Target, a glycerophosphodiester phosphodiesterase from Gammaproteobacteria: MKTYLKYDGLEVLAHRGGAEEAAENTLESFEYSISLGCKFIETDVQVSSDGIPYIFHDDDLKRICGISKKFDSLSSQDIDKISIFDGHKIPRLNDVLEVFPDTKFQIDFKTDEVVQPALDVISRSKASERVCIASFNSKRLQGVRESHPNLCISMGPNEVYKTLAASFNLYKKNISGDCLQIPMSYYGIRVVTQRFVNFLKSKGLKVMVWTINDVKTFKFLIDLNVDGIITDKPKLLFETLKKSKDTF

Starting binder, a 126-residue nanobody, numbered sequentially rather than by an antibody scheme: QVQLQESGGGLVAAGGSLRLSCAASGNISGIFFRGWYRQAPGKERELVASILRRGNTNYADSVKGRFTISRDNAKNTVYLAMASLKPEDTAVYYCAAADINGVTSILTGNGGNAYWGQGTQVTVSS

The two are predicted to dock like this:
Amino acid sequence: MKTYLKYDGLEVLAHRGGAEEAAENTLESFEYSISLGCKFIETDVQVSSDGIPYIFHDDDLKRICGISKKFDSLSSQDIDKISIFDGHKIPRLNDVLEVFPDTKFQIDFKTDEVVQPALDVISRSKASERVCIASFNSKRLQGVRESHPNLCISMGPNEVYKTLAASFNLYKKNISGDCLQIPMSYYGIRVVTQRFVNFLKSKGLKVMVWTINDVKTFKFLIDLNVDGIITDKPKLLFETLKKSKDTF
Amino acid sequence: QVQLQESGGGLVAAGGSLRLSCAASGNISGIFFRGWYRQAPGKERELVASILRRGNTNYADSVKGRFTISRDNAKNTVYLAMASLKPEDTAVYYCAAADINGVTSILTGNGGNAYWGQGTQVTVSS
């Protein structure tokens, strides 16, 4: 089991640093979530035109910055001048890994172009044991598994589908990936069930569920004994966990 | 403008203790990061300990369990308590501060919204 996954119980993962409770994907939101007790932050990386990886979700700057340009069309010098969320900057991946050296990060690689620059920063910051690489592109993840077999790398959509089929004895081949990071449902079909969670546990596979922001679903997932909940509302989830312990 | 003043450096025997202080003056209301760096002869400057605005602390592996960073917000002062000192802890120790927009600058050693003290020598004799 990869070091990133060596923990017991359910962990709270702050989606983009807890985006409904603090400014999305900022040093402020990461500090906020960590101060609540989060050991894990979920975040995203994009790359500048000059090859610097930044903490940023969207392919363009419209939603966050009001700028109708692609992220990768700007140099690091230009990006560093941008103010977001009334006085914050877009963080560099290197800065996040250095400022929060004991925090574990799930990092979504948003493009093929960010892969090598982000991996270089992870290596240079000696962060390889506290990051988990995610992507919606299974081919991208397979490339990273081949070049960096010791990194924690989650399953892409193809591997999740094969794992679901395996849980019904409909797939028998070996499946790549260190853990699952999945939604409640795919195409209206519930995939996070007690049967599937029990199957994953029998295979030694951890599962984190994203993106959950309501108390009813928090309680459901806590009762299923999932290994993590990825939420925009880490404070609400910690409060829910505390009440669950007190009720028992 | 933020000014940082270190104190507390000196000569100490191996196994001994020392406490560094870093008083901050000026417009400190926006400071996000306070920390201690050290630079031994012939080596690169390294982060030793840091404390963030909300109180989260971090330490280099080489000093965990021996060094403690703390602060007194009323005096605008950050401390580094050093115990069980070893000869390899010998270095010039620098205090540093940055607002949230100066984090890249403090990590690269540049100016701007990042501030550095002049440094204080710590020498640990065997």

The site spans two helical stretches of the target, Leu27 to Ser35 and Asn94 to Val99, and the loops beside them. It mixes acidic side chains (Glu28, Glu31, Asp95, Glu98) with nonpolar ones (Leu27, Ile34, Val99, Phe100). At the start, the binder's CDR1 and CDR2 gather around target Glu31, while CDR3 reaches Leu27, Lys89 and Asp95. All structures here are predicted, and every effect on binding is judged from a computed assessment of the interface, not measured.

Trial 1 makes N56V, I106F and T108R, and ranks better than the starting design. In CDR2, Asn56 only grazes target Glu31, Ile34 and Ser35, whereas Val56 rests against them, plausibly because a small nonpolar side chain suits the surface around Ile34. In CDR3, position 106 makes no lasting contact before or after, and Arg108, replacing an uninvolved threonine, lies near the like charge of target Arg92. Elsewhere, binder Thr104 gains packing with Asp95, Arg53 and Arg54 lose their salt bridges to Glu31, and Val103 leaves Leu27. Val56 is the likeliest contributor, though it is not tested alone. This design becomes the incumbent.

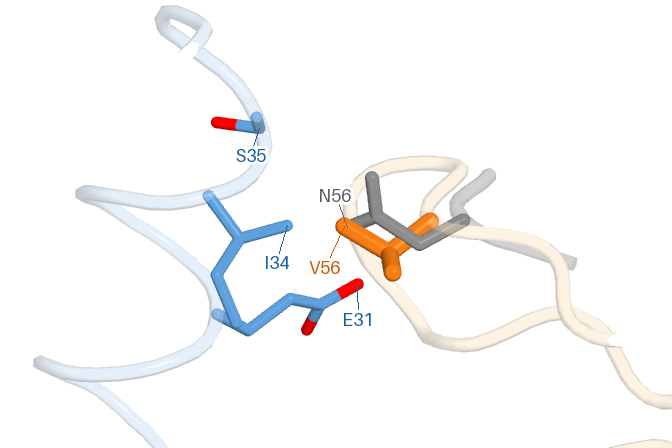
N56V beside target Glu31, Ile34 and Ser35, with the old side chain gray, the new one orange and target residues blue. In every panel, a dashed line is a polar contact in that particular model; the text goes by what most predictions agree on, which may be fewer bonds.

Trial 2 adds L107Y and G112A, both in CDR3, and the pair is expected to enhance affinity. Leu107 has no persistent contact in the incumbent, while Tyr107 lies against target Glu98 and Val99. A longer aromatic side chain with a polar tip may suit this boundary between charged and nonpolar surface. Position 112 stays out of contact, although an effect on loop shape cannot be excluded. Both substitutions carry forward.

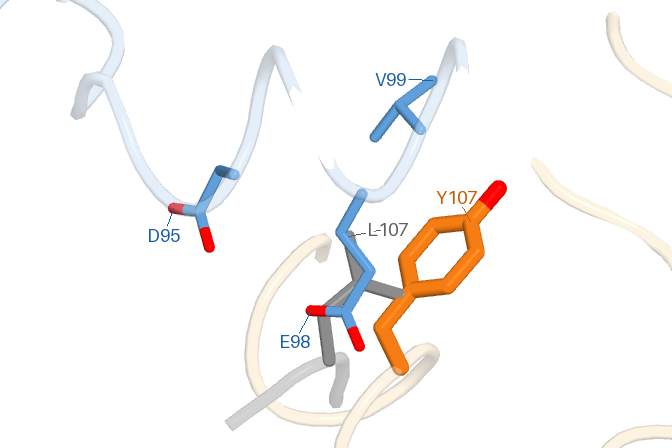
L107Y with target Asp95, Glu98 and Val99.

With I100L and T104S, trial 3 scores above the incumbent. Binder Ile100 sits against target Leu27, whereas Leu100 only brushes Leu27, Gly87, His88 and Lys89. Position 104 gives up a faint contact with Asp95. These looser contacts do not explain the gain, but binder Asn101 acquires a hydrogen bond to target Lys89, so CDR3 may be settling differently. This is the new incumbent, and in it binder Arg108 forms salt bridges with Asp95 and Glu98.

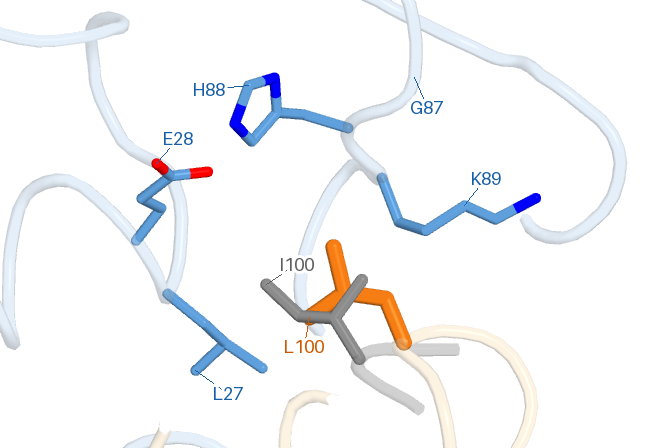
I100L with target Leu27, Glu28, Gly87, His88 and Lys89.

Trial 4 combines F32Y, L52R and G55Q, and ranks far worse. In the incumbent, binder Phe32 covers target Leu27, Glu28 and Glu31, Leu52 nestles against Glu31 and Phe100, and Gly55 makes a backbone hydrogen bond to Glu31. The variant cannot be placed reliably, so its contacts are unknown. A long charged residue at 52, or any side chain at 55, could disturb the close fit around Glu31. The incumbent stays.

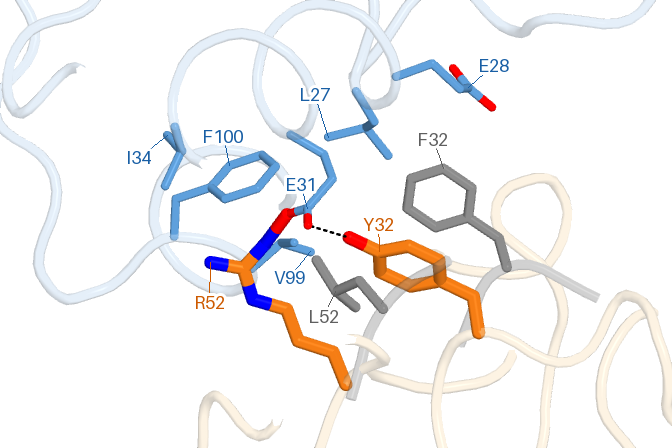
L52R and F32Y with target Leu27, Glu28, Glu31, Ile34, Val99 and Phe100.

L52D and R54Y, in trial 5, are expected to reduce affinity sharply and are dropped. Again no dependable binding geometry emerges. Aspartate would replace the binder's nonpolar contact with target Phe100 and put a negative charge beside Glu31. The other substitution removes an arginine that leans on Glu31 and Tyr32 while hydrogen-bonding to Glu31 through the backbone. Either could contribute.

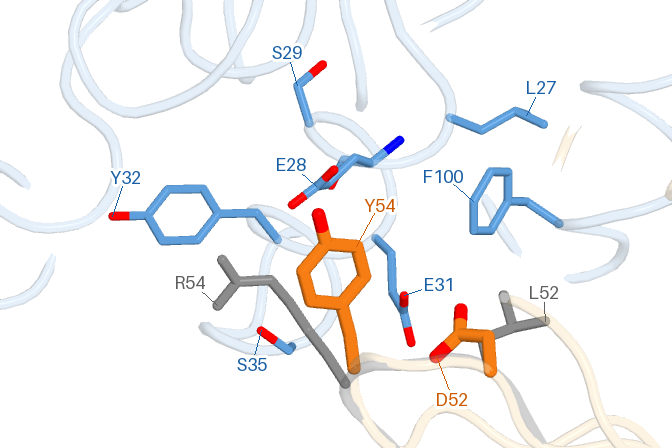
R54Y and L52D, laid onto the earlier design's pose, with target Leu27, Glu28, Ser29, Glu31, Tyr32, Ser35 and Phe100.

Trial 6 pairs L52R with R108K and scores far below the incumbent, which is retained. The prediction settles on no convincing arrangement. Lysine keeps the charge with which binder Arg108 engages target Asp95 and Glu98, so the more drastic change at 52 is the stronger suspect. An acidic neighbour in Glu31 does not appear to be enough to make arginine welcome there.

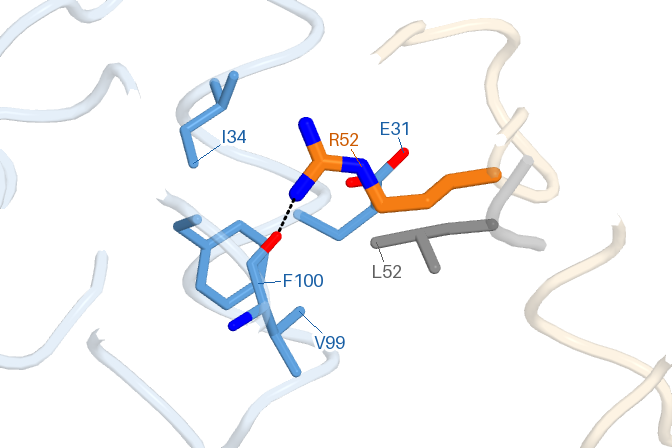
L52R with target Glu31, Ile34, Val99 and Phe100.

Trial 7, carrying L52S, V56N and Y107L, is expected to be a much weaker binder, and is set aside. The nanobody docks differently. Its Ser52 holds no stable contact, and Asn56 merely skims target Pro101, where valine had met Glu31, Ile34 and Ser35 and made a backbone hydrogen bond to Glu31. Leu107 meets Asp95 instead of Glu98 and Val99. Less nonpolar surface on CDR2 may leave too little to anchor the original orientation.

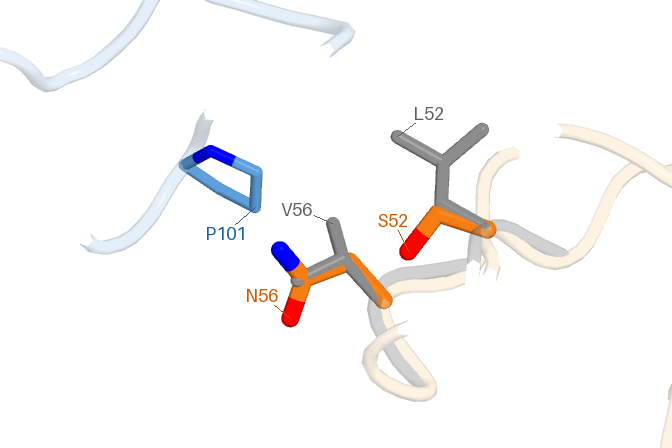
V56N and L52S near target Pro101, with the old binder laid onto the new pose.

In trial 8, F32Y, R54Y and L100G together rank much worse. The binder's new tyrosines look well engaged. Tyr32 hydrogen-bonds to target Glu31 and the Leu27 backbone and still touches Glu28. Tyr54 keeps the arginine's contacts and adds packing and a hydrogen bond with Glu28. However, Gly100 retains only a glancing contact with Leu27, and the bond from binder Asn101 to Lys89 disappears. A more flexible CDR3, or the cost of burying hydroxyl groups, might outweigh the added bonds. None of the substitutions is kept.

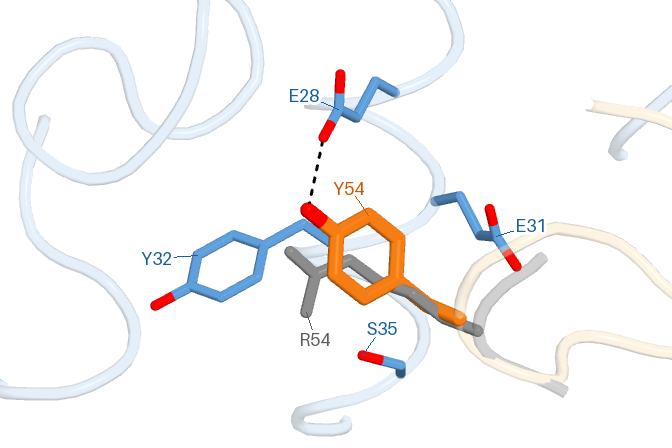
R54Y with target Glu28, Glu31, Tyr32 and Ser35.

Trial 9 introduces F32L and Y107K, with a large expected reduction in affinity. Binder Leu32 does not sustain the ring's contacts with target Leu27, Glu28 and Glu31. Lys107 touches Glu98 without forming a salt bridge and lets go of Val99. Elsewhere, binder Leu52 gains Val99, Leu100 gains Lys89, and Arg54 pairs with Glu28. Against that, Phe33 loses Val99, Asn101 its bond to Lys89, and Arg108 its bridge to Asp95. The gains seem not to replace the aromatic contacts, and the incumbent stands.

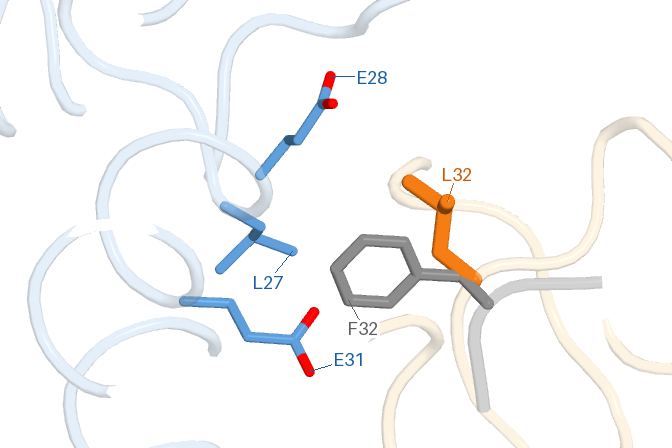
F32L with target Leu27, Glu28 and Glu31.

F33R and R53H put trial 10 far below the incumbent. The binder shifts to another orientation, in which Arg33 forms a salt bridge with target Glu28, whereas Phe33 had rested on Val99. His53 touches Glu31 but lacks the backbone hydrogen bond made by Arg53. The new charge pair may come at the expense of the original fit, and the variant is discarded.

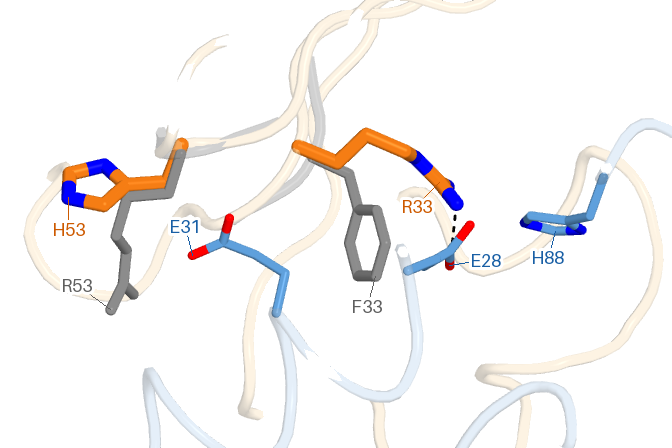
F33R and R53H with target Glu28, Glu31 and His88, the old binder laid onto the new pose.

Trial 11 tests F32L with R54K and ranks far worse, leaving the incumbent in place. Binder Lys54 reproduces the arginine's contacts with target Glu31 and Tyr32, while Leu32 again falls out of contact. As in trial 9, binder Leu100 gains Lys89 and Arg108 loses its bridge to Asp95. The shared pattern suggests that the ring at 32 matters, although neither trial isolates it.

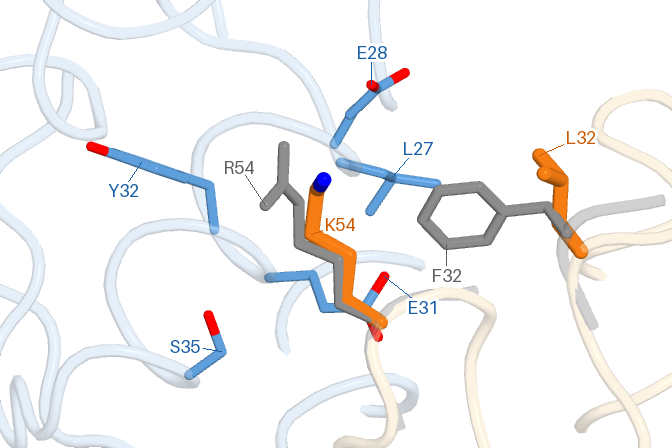
R54K and F32L with target Leu27, Glu28, Glu31, Tyr32 and Ser35.

Trial 12, with L52S and Y107L, is expected to bind much more weakly and is not adopted. The docking changes: binder Ser52 has only a fleeting contact with target Pro101, and Leu107 lies on Asp95 and Glu98, away from Val99. Val56 is intact this time, so the collapse seen in trial 7 does not require V56N. Since earlier incumbents held the site with Leu107, losing Leu52 is the likelier cause of the shift.

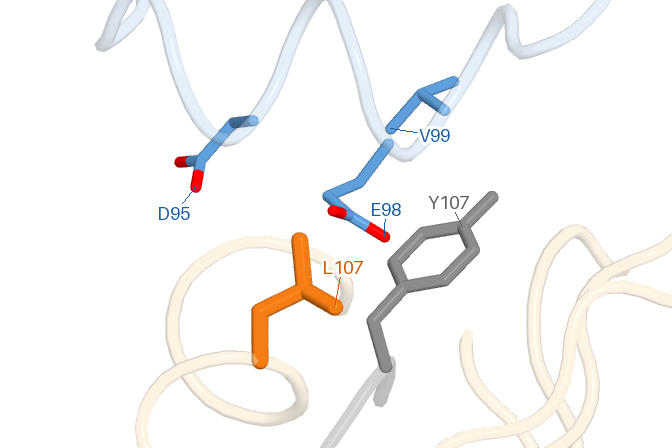
Y107L with target Asp95, Glu98 and Val99.

For trial 13 the substitutions are F33G and V56E, and the design scores well below the incumbent. It yields no trustworthy placement and is dropped. Glycine removes the binder's ring from target Val99, and glutamate would bring a negative charge against Glu31 and nonpolar Ile34. Both are plausible liabilities.

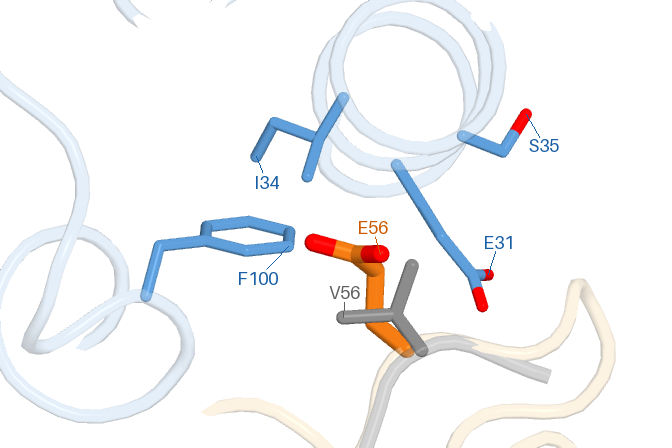
V56E, laid onto the earlier design's pose, with target Glu31, Ile34, Ser35 and Phe100.

Trial 14 makes L52Y and N58D, which are expected to reduce affinity greatly and are not kept. How this variant would sit is unresolved. Tyrosine may be too bulky for the space between target Glu31 and Phe100. Binder Asn58 hydrogen-bonds to the Val99 backbone and touches Pro101, and aspartate could not donate a side-chain hydrogen bond to a backbone carbonyl.

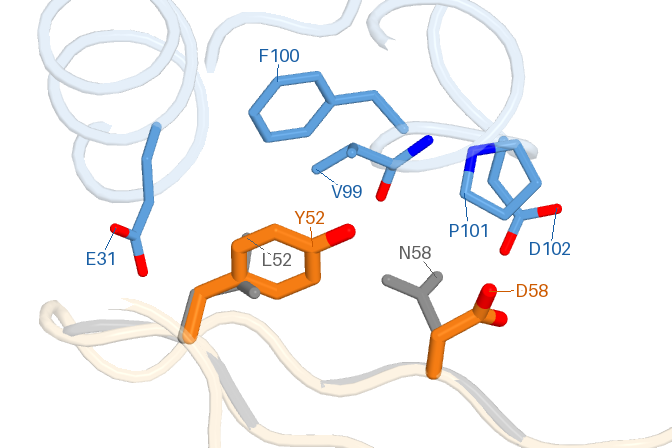
L52Y and N58D, laid onto the earlier design's pose, with target Glu31, Val99, Phe100, Pro101 and Asp102.

The best design is the incumbent from trial 3, carrying N56V, I100L, T104S, I106F, L107Y, T108R and G112A. It ranks far better than the start, and its interface is predicted with confidence.

Final sequence: QVQLQESGGGLVAAGGSLRLSCAASGNISGIFFRGWYRQAPGKERELVASILRRGVTNYADSVKGRFTISRDNAKNTVYLAMASLKPEDTAVYYCAAADLNGVSSFYRGNGANAYWGQGTQVTVSS

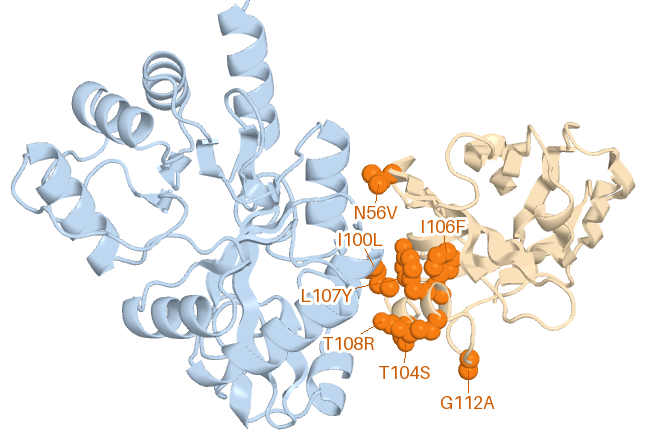
The final complex, target pale blue and binder pale orange, with side chains that differ from the start shown as orange spheres.

The predictions favor a binder that surrounds target Glu31 with backbone hydrogen bonds from CDR2 residues 53 to 56, supported by well-fitting nonpolar side chains. On the binder, that means phenylalanine at 32 over Leu27 and Glu28, phenylalanine at 33 on Val99, leucine at 52 against Phe100, and valine at 56 beside Ile34. Asn58 adds a bond to the Val99 backbone. In CDR3, the favored pattern is Asn101 bonding to target Lys89, Val103 against Asp95, an aromatic residue at 107 across Glu98 and Val99, and a positive charge at 108 facing Asp95 and Glu98.

Because the substitutions all come in groups, these preferences are inferences. The predictions argue against charged, smaller polar or bulkier replacements for binder Leu52, against removing the rings at 32, 33 or 107, and against acidic residues in CDR2. Although the site is acidic, variants that trade nonpolar contacts for positive charge fare poorly, even when a new salt bridge forms.